# Design review: an antibody Fv against SpoVG

The target is the putative septation protein SpoVG from Oscillospiraceae, possibly a single domain of it. The site spans its N-terminal region, neighbouring strands and loops, and a helix near the C-terminus.

Target sequence: MEITDIKVKPLQGYPRLKAIVSITLDDQLIINDIRLIETGNKTVIDFPKDTFARIHNKESFVPVPELRKTLEATAVRAYQESIGGQKNV

Starting Fv: VH: QVQLVQSGGGLVQPGGSLRVSCAASGFHSDYRPLDWVRQAPGKGFEWVGRSRTRTSDFTTEYAASVRGRFTISRHTSEDLLYLELNTVKTEDTAVYFCARFVRQGPPPPFGDDDNNIWGQGTMVTVSS VL: DIQMTQSPSSVSASVGDRVIITCRASQGISSYLAWYQQKPGRAPRLLIYDASKLQSGVPSRFSGRGSGTEFTLTINSLQPEDFATYYCQQLSSTPFTFGGGTKVEIK

Co-folded model of the target and the binder:
């Protein structure tokens, strides 16, 4: 599974919410409104929930651990680039 | 503002080598596939090859007509896409374009509008 | 490889005419087809993506239809700025092949 696009909207004025992220997978699936959240000493992604999932405390998206790690690393890198960070190899 | 700006090109002898460059700006280019396309004078288009994204380690694909002779690569810290033309033939004479092809599906709620973007083109002439 | 057959190779038309350009794929490409306009010395301009979706900023006189193997680009009421060469491209699988082009000429 390949990330084929990422877009980041940095946010200000929120203590933990750093950005809204959109990720495209294999040019076939776009996941909008992913939240980039800084919690303690780590940064994680939080996937959007539909109304049913939110009300019933369930998840709408459940990536396997390796994919979640890749998505989080990608979102963090793209966020740092968007706020003027240097691009590393 | 999203753009692809090309440089390089020019005259090269048959059997020689040349590099064409494409600078990306305005988007996270490491996570977009980028392609090379060529157009011989007075002719249509031929897809040359593709660089996939960072999560595939920028794996590449080539048209049969150039496989083994051309190399696509990236300089990620500079947002550059390269095409190295090696062992060139007169048939390789063309305008070379880099492109970001349009993404399928609706545009995202923010960022660029996912337009198909082409570089301005770079002429490569293979002549004795 | 998927062959793209585009017809006609050229058309002579007057301002106000309706022009229809056809592309046929050698195998199914779903709706993964783009239409481009190219003027001499310029990079191509995207008109239609996903077979039928109009690109932002493209006049509504351009429309696309089709799926599978048969696709058409229609220019309703041809304008002076529409005299150009038009190409289809399949985006289903590499190599991302193009049609041979259709030159739309004034007459």
């Amino acid at each position: 599974m390949e990330i084929t696009d990422i877009k980041v909207k940095p946010l200000q004025g929120y203590p933990r919410l750093k950005a809204i992220v959109s990720i495209t997978l294999d040019d076939q699936l776009i996941i909008n409104d992913i939240r980039l959240i800084e919690t303690g000493n780590k940064t994680v992604i939080d996937f959007p929930k539909d109304t049913f999932a939110r009300i019933h405390n369930k998840e709408s998206f459940v990536p396997v651990p390796e994919l979640r790690k890749t998505l989080e690393a990608t979102a963090v890198r793209a966020y740092q680039e968007s706020i003027g960070g240097q691009k590393n190899v | 503002q999203v753009q692809l700006v090309q440089s390089g090109g020019g005259l090269v002898q048959p059997g020689g080598s040349l590099r064409v460059s494409c600078a990306a700006s305005g988007f996270h280019s490491d996570y977009r596939p980028l392609d090379w396309v060529r157009q011989a004078p007075g002719k249509g288009f031929e897809w040359v090859g593709r660089s996939r994204t960072r999560t595939s380690d920028f794996t590449t694909e080539y048209a049969a007509s150039v496989r083994g002779r051309f190399t696509i690569s990236r300089h990620t810290s500079e947002d550059l896409l390269y095409l190295e033309l090696n062992t060139v033939k007169t048939e390789d004479t063309a305008v070379y374009f880099c492109a970001r092809f349009v993404r399928q599906g609706p545009p995202p709620p923010f960022g660029d509008d996912d337009n198909n973007i082409w570089g301005q083109g770079t002429m490569v002439t293979v002549s004795s | 490889d998927i062959q793209m057959t585009q017809s006609p190779s050229s058309v002579s038309a007057s301002v106000g005419d309706r022009v229809i350009i056809t592309c046929r794929a050698s195998q199914g490409i779903s709706s993964y087809l783009a239409w481009y306009q190219q003027k001499p010395g310029r990079a191509p301009r995207l008109l239609i993506y996903d077979a039928s979706k109009l690109q932002s900023g493209v006049p509504s006189r351009f429309s696309g239809r089709g799926s599978g193997t048969e696709f058409t680009l229609t220019i309703n009421s041809l304008q002076p700025e529409d005299f150009a060469t038009y190409y289809c491209q399949q985006l289903s699988s590499t190599p991302f092949t193009f049609g041979g082009g259709t030159k739309v000429e004034i007459k």

All structures and outcomes here are computed rather than measured, and real binding may differ. Numbering is sequential along each chain, not by an antibody scheme. Binder residues are marked heavy or light; all others belong to the target. Each trial mutates the parent sequence, meaning the best design so far.

## The heavy-chain loops across the site

Trial 1 makes heavy Y31→R, S56→Q, R103→M and D112→L: predicted binding falls far below that of the parent sequence. Originally, heavy Y31 rests against target I3, I6, T74 and R77, heavy S56 hydrogen-bonds to E2, and heavy R103 and D112 form salt bridges with D5 and K7, respectively. The variant cannot be placed reliably. Removing those bridges and bringing a positive charge near R77 could both contribute.

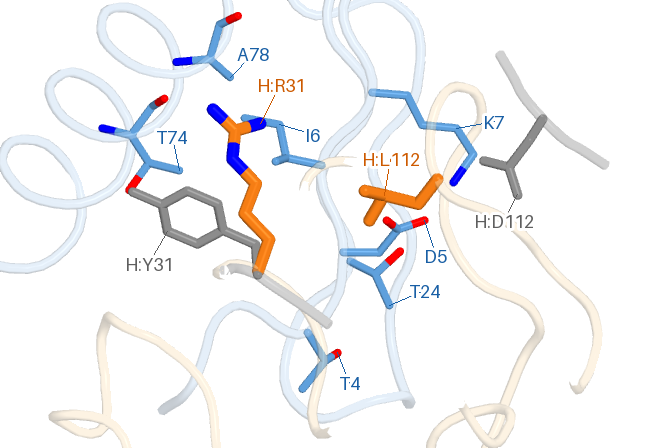
Heavy Y31→R and D112→L on the parent's pose, with old side chains gray, new ones orange, and target residues, including I6, K7 and T74, blue. Each close-up shows one of several predicted models, with close polar atoms joined by dashes; some don't hold up in repeat predictions, and the text doesn't count them.

In trial 2, the variant with heavy R52→Q, S56→R, F110→N and G111→D is predicted to perform far worse than the parent sequence. No dependable complex emerges. The mutations remove the charge that pairs heavy R52 with target E2, and the heavy F110 ring that covers K7, V8, K9, I20 and V21. Asparagine is probably a poor substitute on that partly nonpolar surface, though its effect is not isolated.

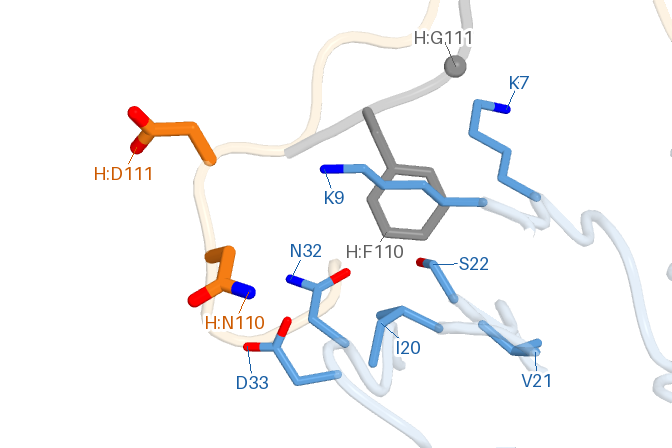
Heavy F110→N and G111→D on the parent's pose, near target K7, K9, I20 and V21.

Trial 3 introduces heavy Y31→L and P33→R, which would probably improve binding. Heavy L31 keeps the tyrosine's contacts with target I3, I6 and T74 and its backbone hydrogen bond to D5, but lets go of R77, which now pairs with heavy D30. Where heavy P33 touched only T4, arginine also forms salt bridges with E2 and D27.

A compact hydrophobe beside the isoleucines and a cation among the acids plausibly outweigh the links lost from heavy H28 to S82, heavy D30 to K87 and heavy R52 to the charge of E2. Neither mutation can be credited alone, and both are carried forward.

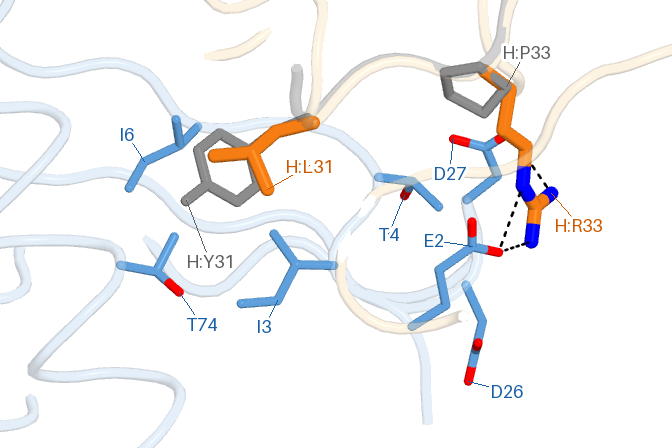
Heavy Y31→L and P33→R among target E2, I3, T4, I6, D27 and T74.

I'd call trial 4, heavy R33→N, S56→K, P106→D and G111→D, a loser by a wide margin for predicted binding. The variant has no reliable pose. In the parent sequence, heavy S56 lies against target E2, heavy P106 only grazes I30 and heavy G111 makes no lasting contact. Losing the heavy R33 bridges to E2 and D27 is one likely cost, and the other mutations may disturb loop shape.

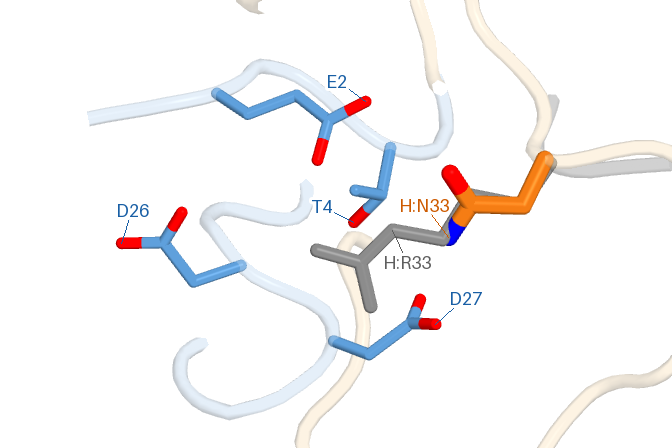
Heavy R33→N on the parent's pose, near target E2, T4, D26 and D27.

## Along the first strand and the helix

Trial 5 makes heavy R32→P alone: modelled binding is sharply down. Heavy R32 lies against target D5 and forms a salt bridge with it, despite the nearby positive K7. With proline, the Fv finds no convincing position. Proline removes the charge and also restricts the backbone, and either might explain the drop.

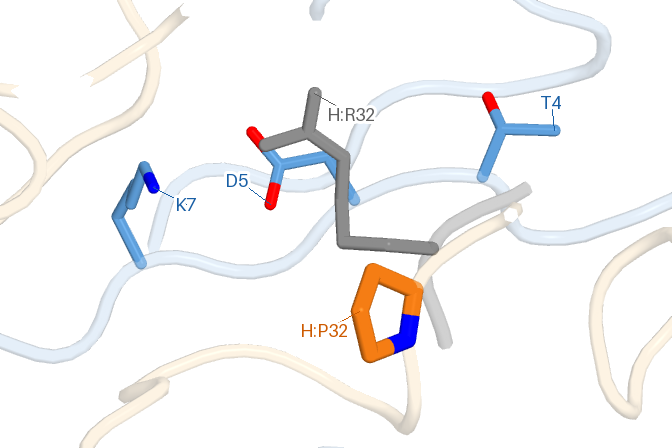
Heavy R32→P on the parent's pose, beside target T4, D5 and K7.

In trial 6, the heavy R32→P and F110→V variant performs far worse than the parent sequence in prediction. It shrinks the side chain covering target K7, V8 and K9, and its placement is again uncertain. Because the proline alone is so damaging, this says little about valine.

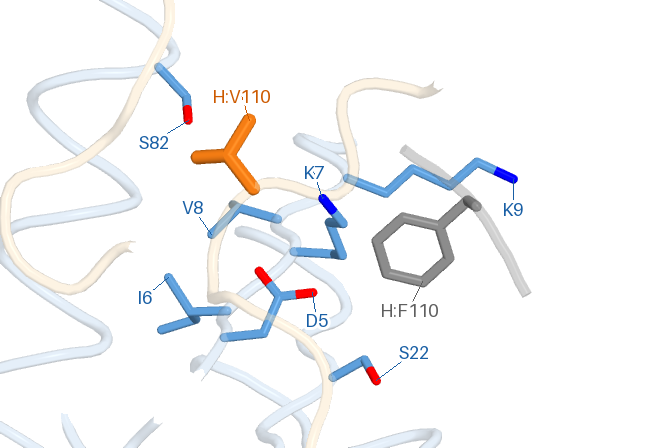
Heavy F110→V on the parent's pose, near target K7, V8, K9 and S22.

With heavy L31→V, trial 7, binding would probably improve. Leucine reaches target I3, I6 and T74, whereas valine lies along I3, T4, D5 and I6 without the backbone bond to D5. Heavy S29 gains hydrogen bonds to E81 and heavy D30 bonds to T74, while heavy R32 leaves both D5 and the like-charged K7. The shorter side chain seems to let this version of the loop settle differently against the helix. Heavy V31 enters the parent sequence.

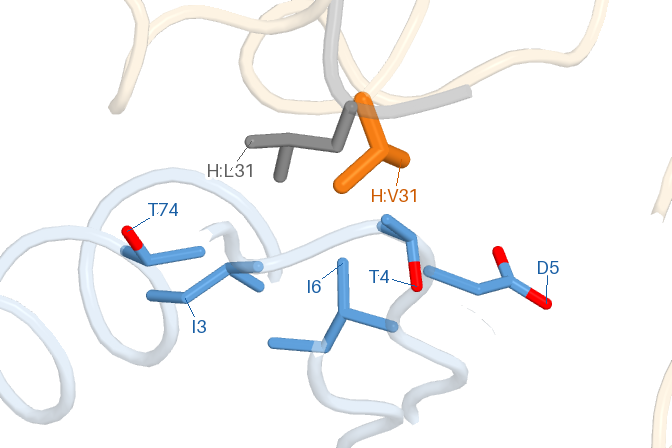
Heavy L31→V against target I3, T4, D5, I6 and T74.

I'd rate heavy H28→F, trial 8, a major loss for predicted binding. The histidine contacts target I6, A78 and K87, and hydrogen-bonds to E81 and the A78 backbone. The variant yields no trustworthy pose. Phenylalanine cannot make those side-chain bonds, which may matter in the loop's current arrangement.

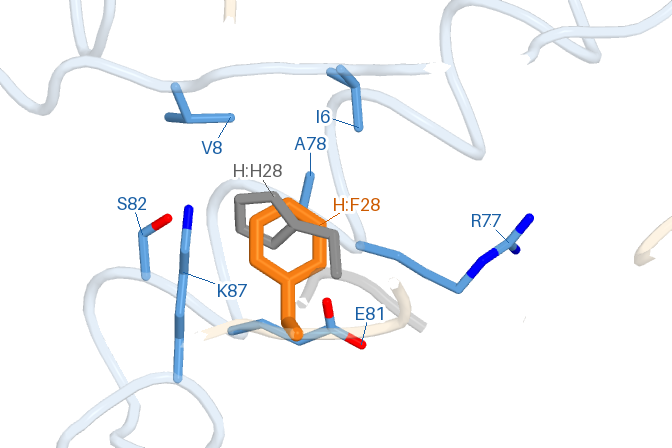
Heavy H28→F on the parent's pose, near target I6, A78, E81 and K87.

## Heavy CDR2 and the target's N-terminus

Trial 9 makes heavy T53→Y: computed binding drops steeply. The threonine sits against target E2, hydrogen-bonding to it and to the I3 backbone, while the variant's position is unresolved. A small hydroxyl-bearing residue suits such a close approach, and tyrosine probably holds its hydroxyl too far out.

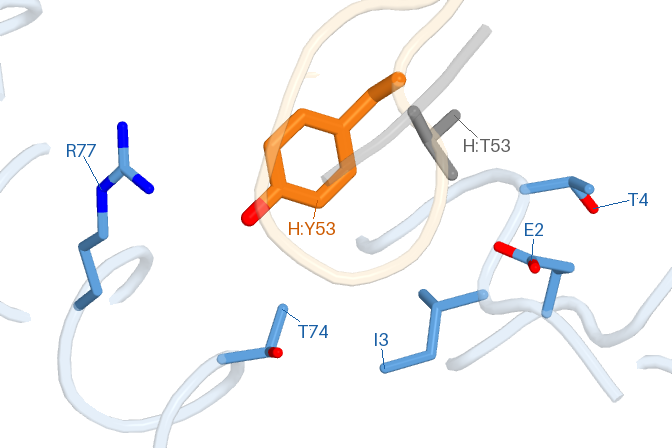
Heavy T53→Y with target E2, I3, T4, T74 and R77.

In trial 10, the variant with heavy F27→L, T53→D, R54→Y and F110→V is expected to fare far worse than the parent sequence. It has no well-defined pose, despite removing the positive heavy R54 from beside target R77. Aspartate next to E2 may be repelled, and valine would cover less of the strands than heavy F110, but the causes cannot be separated.

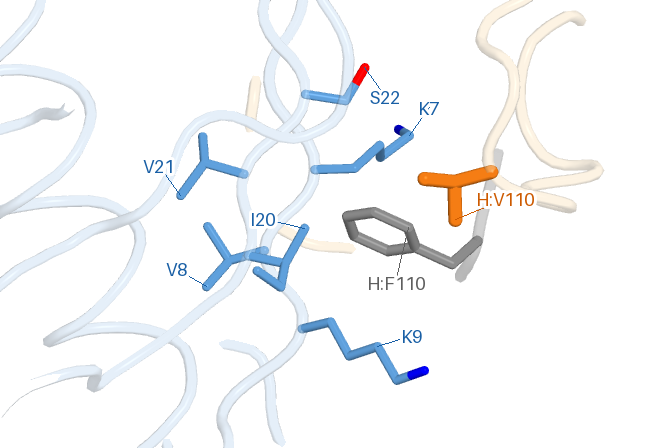
Heavy F110→V on the parent's pose, over target K7, V8, K9, I20, V21 and S22.

## Light CDR3

Light F96→Y, trial 11, would probably compromise binding. Neither residue makes steady contact with the target. Elsewhere, heavy S29 and D30 lose their hydrogen bonds to the helix and heavy D30 approaches the like-charged E81, although heavy V31 and R32 gain bonds to the strand backbone. The effect appears indirect, and the contacts do not show how it travels.

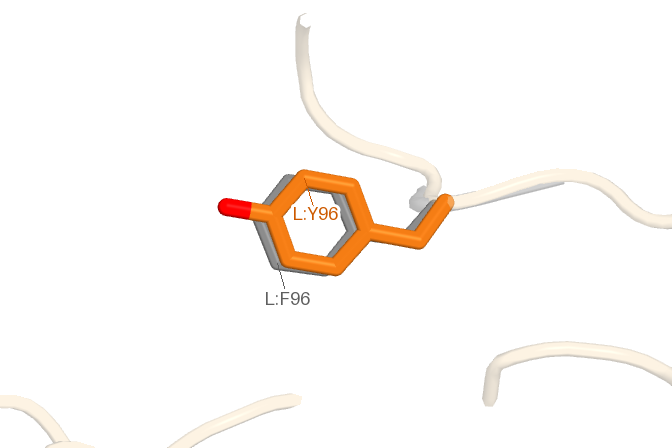
Light F96→Y, with no target residue close enough to be drawn.

## Heavy CDR1 and CDR3, from the target's tail to its acidic patch

I'd call trial 12, heavy H28→F, V31→L, R100→T and Q104→R, a winner for predicted binding. The pose shifts, and heavy F28 lies against target I6, A78, E81, K87 and V89. Heavy L31 regains T74 and the backbone bond to D5. Heavy R100 had a salt bridge to D5; threonine makes no steady contact, and heavy R32 resumes that pairing. Heavy R104 merely brushes Q28 and I30, as the glutamine did D27. The hydrogen bonds from heavy S29 and D30 to the helix are lost.

Heavy H28→F is harmful alone, and heavy V31→L reverses an earlier gain, so context appears decisive. The shift may let broader packing by the ring replace histidine's hydrogen bonds. All four mutations are carried forward, with no individual credit.

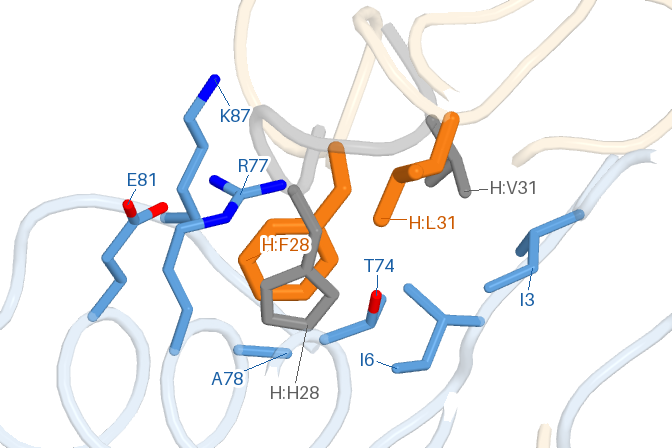
Heavy H28→F and V31→L among target I3, I6, T74, A78, E81 and K87.

Trial 13 makes heavy G26→N: predicted binding is about flat. Both residues only skim target N88, which suggests a peripheral position. Heavy F110 picks up contact with I20 to no clear benefit, and the parent sequence stays.

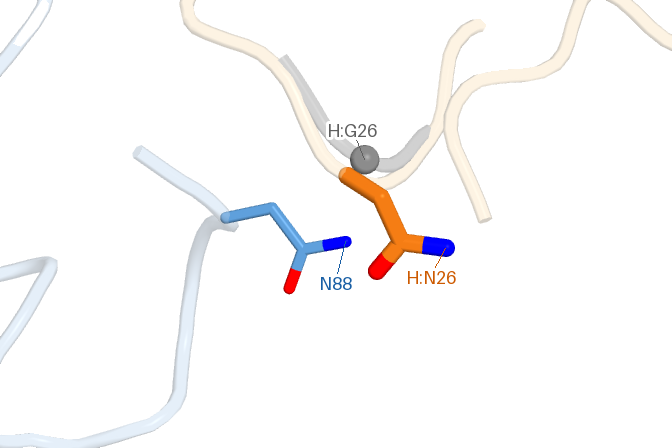
Heavy G26→N beside target N88.

In trial 14, the heavy F28→T and P107→R variant is modelled as far worse than the parent sequence. Threonine retains only target I6 from the ring's broad footprint. Heavy P107 rested on I30 and N32, whereas arginine hardly reaches N32, and heavy P108 loses its backbone hydrogen bond there. Thinner packing in either loop, or both, could be responsible.

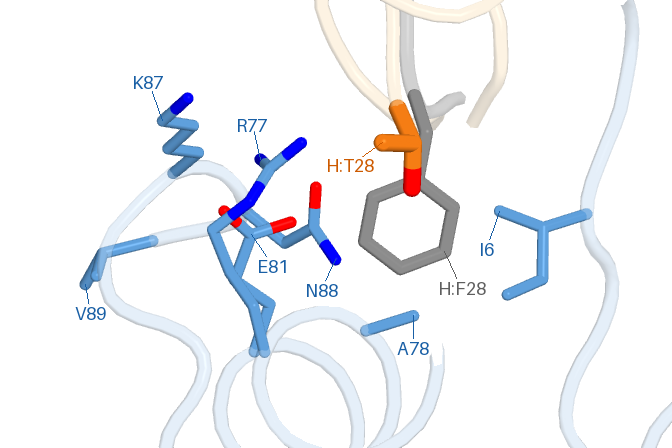
Heavy F28→T with target I6, A78, E81, K87 and V89.

With heavy R33→T, trial 15, binding would probably weaken. The arginine pairs with target E2 and touches T4, while threonine holds neither. Heavy R52 takes up a bridge to E2 and heavy T53 contacts T4, apparently without making up the difference. This single mutation supports a long, positive side chain here, and the arginine stays.

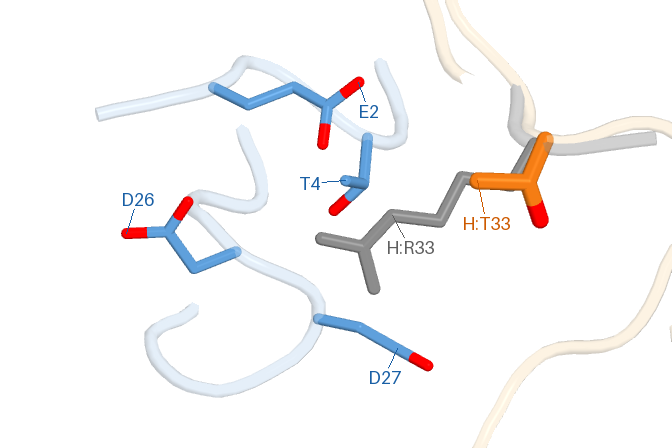
Heavy R33→T near target E2, T4, D26 and D27.

## The interface as a whole

The best design comes from trial 12 and differs from the start by heavy H28→F, Y31→L, P33→R, R100→T and Q104→R. It is predicted to bind far better than the starting Fv, with a confidently modelled interface.

Final Fv: VH: QVQLVQSGGGLVQPGGSLRVSCAASGFFSDLRRLDWVRQAPGKGFEWVGRSRTRTSDFTTEYAASVRGRFTISRHTSEDLLYLELNTVKTEDTAVYFCATFVRRGPPPPFGDDDNNIWGQGTMVTVSS VL: DIQMTQSPSSVSASVGDRVIITCRASQGISSYLAWYQQKPGRAPRLLIYDASKLQSGVPSRFSGRGSGTEFTLTINSLQPEDFATYYCQQLSSTPFTFGGGTKVEIK

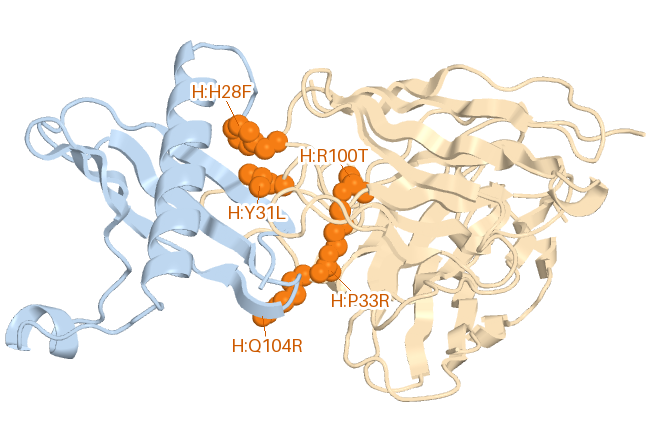
The whole final complex, with the target pale blue, the binder pale orange and side chains that differ from the start as orange spheres.

The predictions favor an interface carried by the heavy chain, with CDR1 spanning the target's first strand and helix. They prefer an aliphatic residue at heavy 31 against I3 and I6, and arginines at heavy 32 and 33 facing D5 and E2. Phenylalanine suits heavy 28 between I6, the helix and the tail, but is favored only alongside its companion mutations.

They also favor keeping the small, polar heavy T53 beside E2 and I3. Aromatic heavy F110 over K7 to K9 and compact heavy P107 against I30 and N32 look worth preserving, though that evidence comes from combined mutations. The changes they argue against most directly are proline at heavy 32, threonine at heavy 33, and tyrosine at heavy 53 or light 96.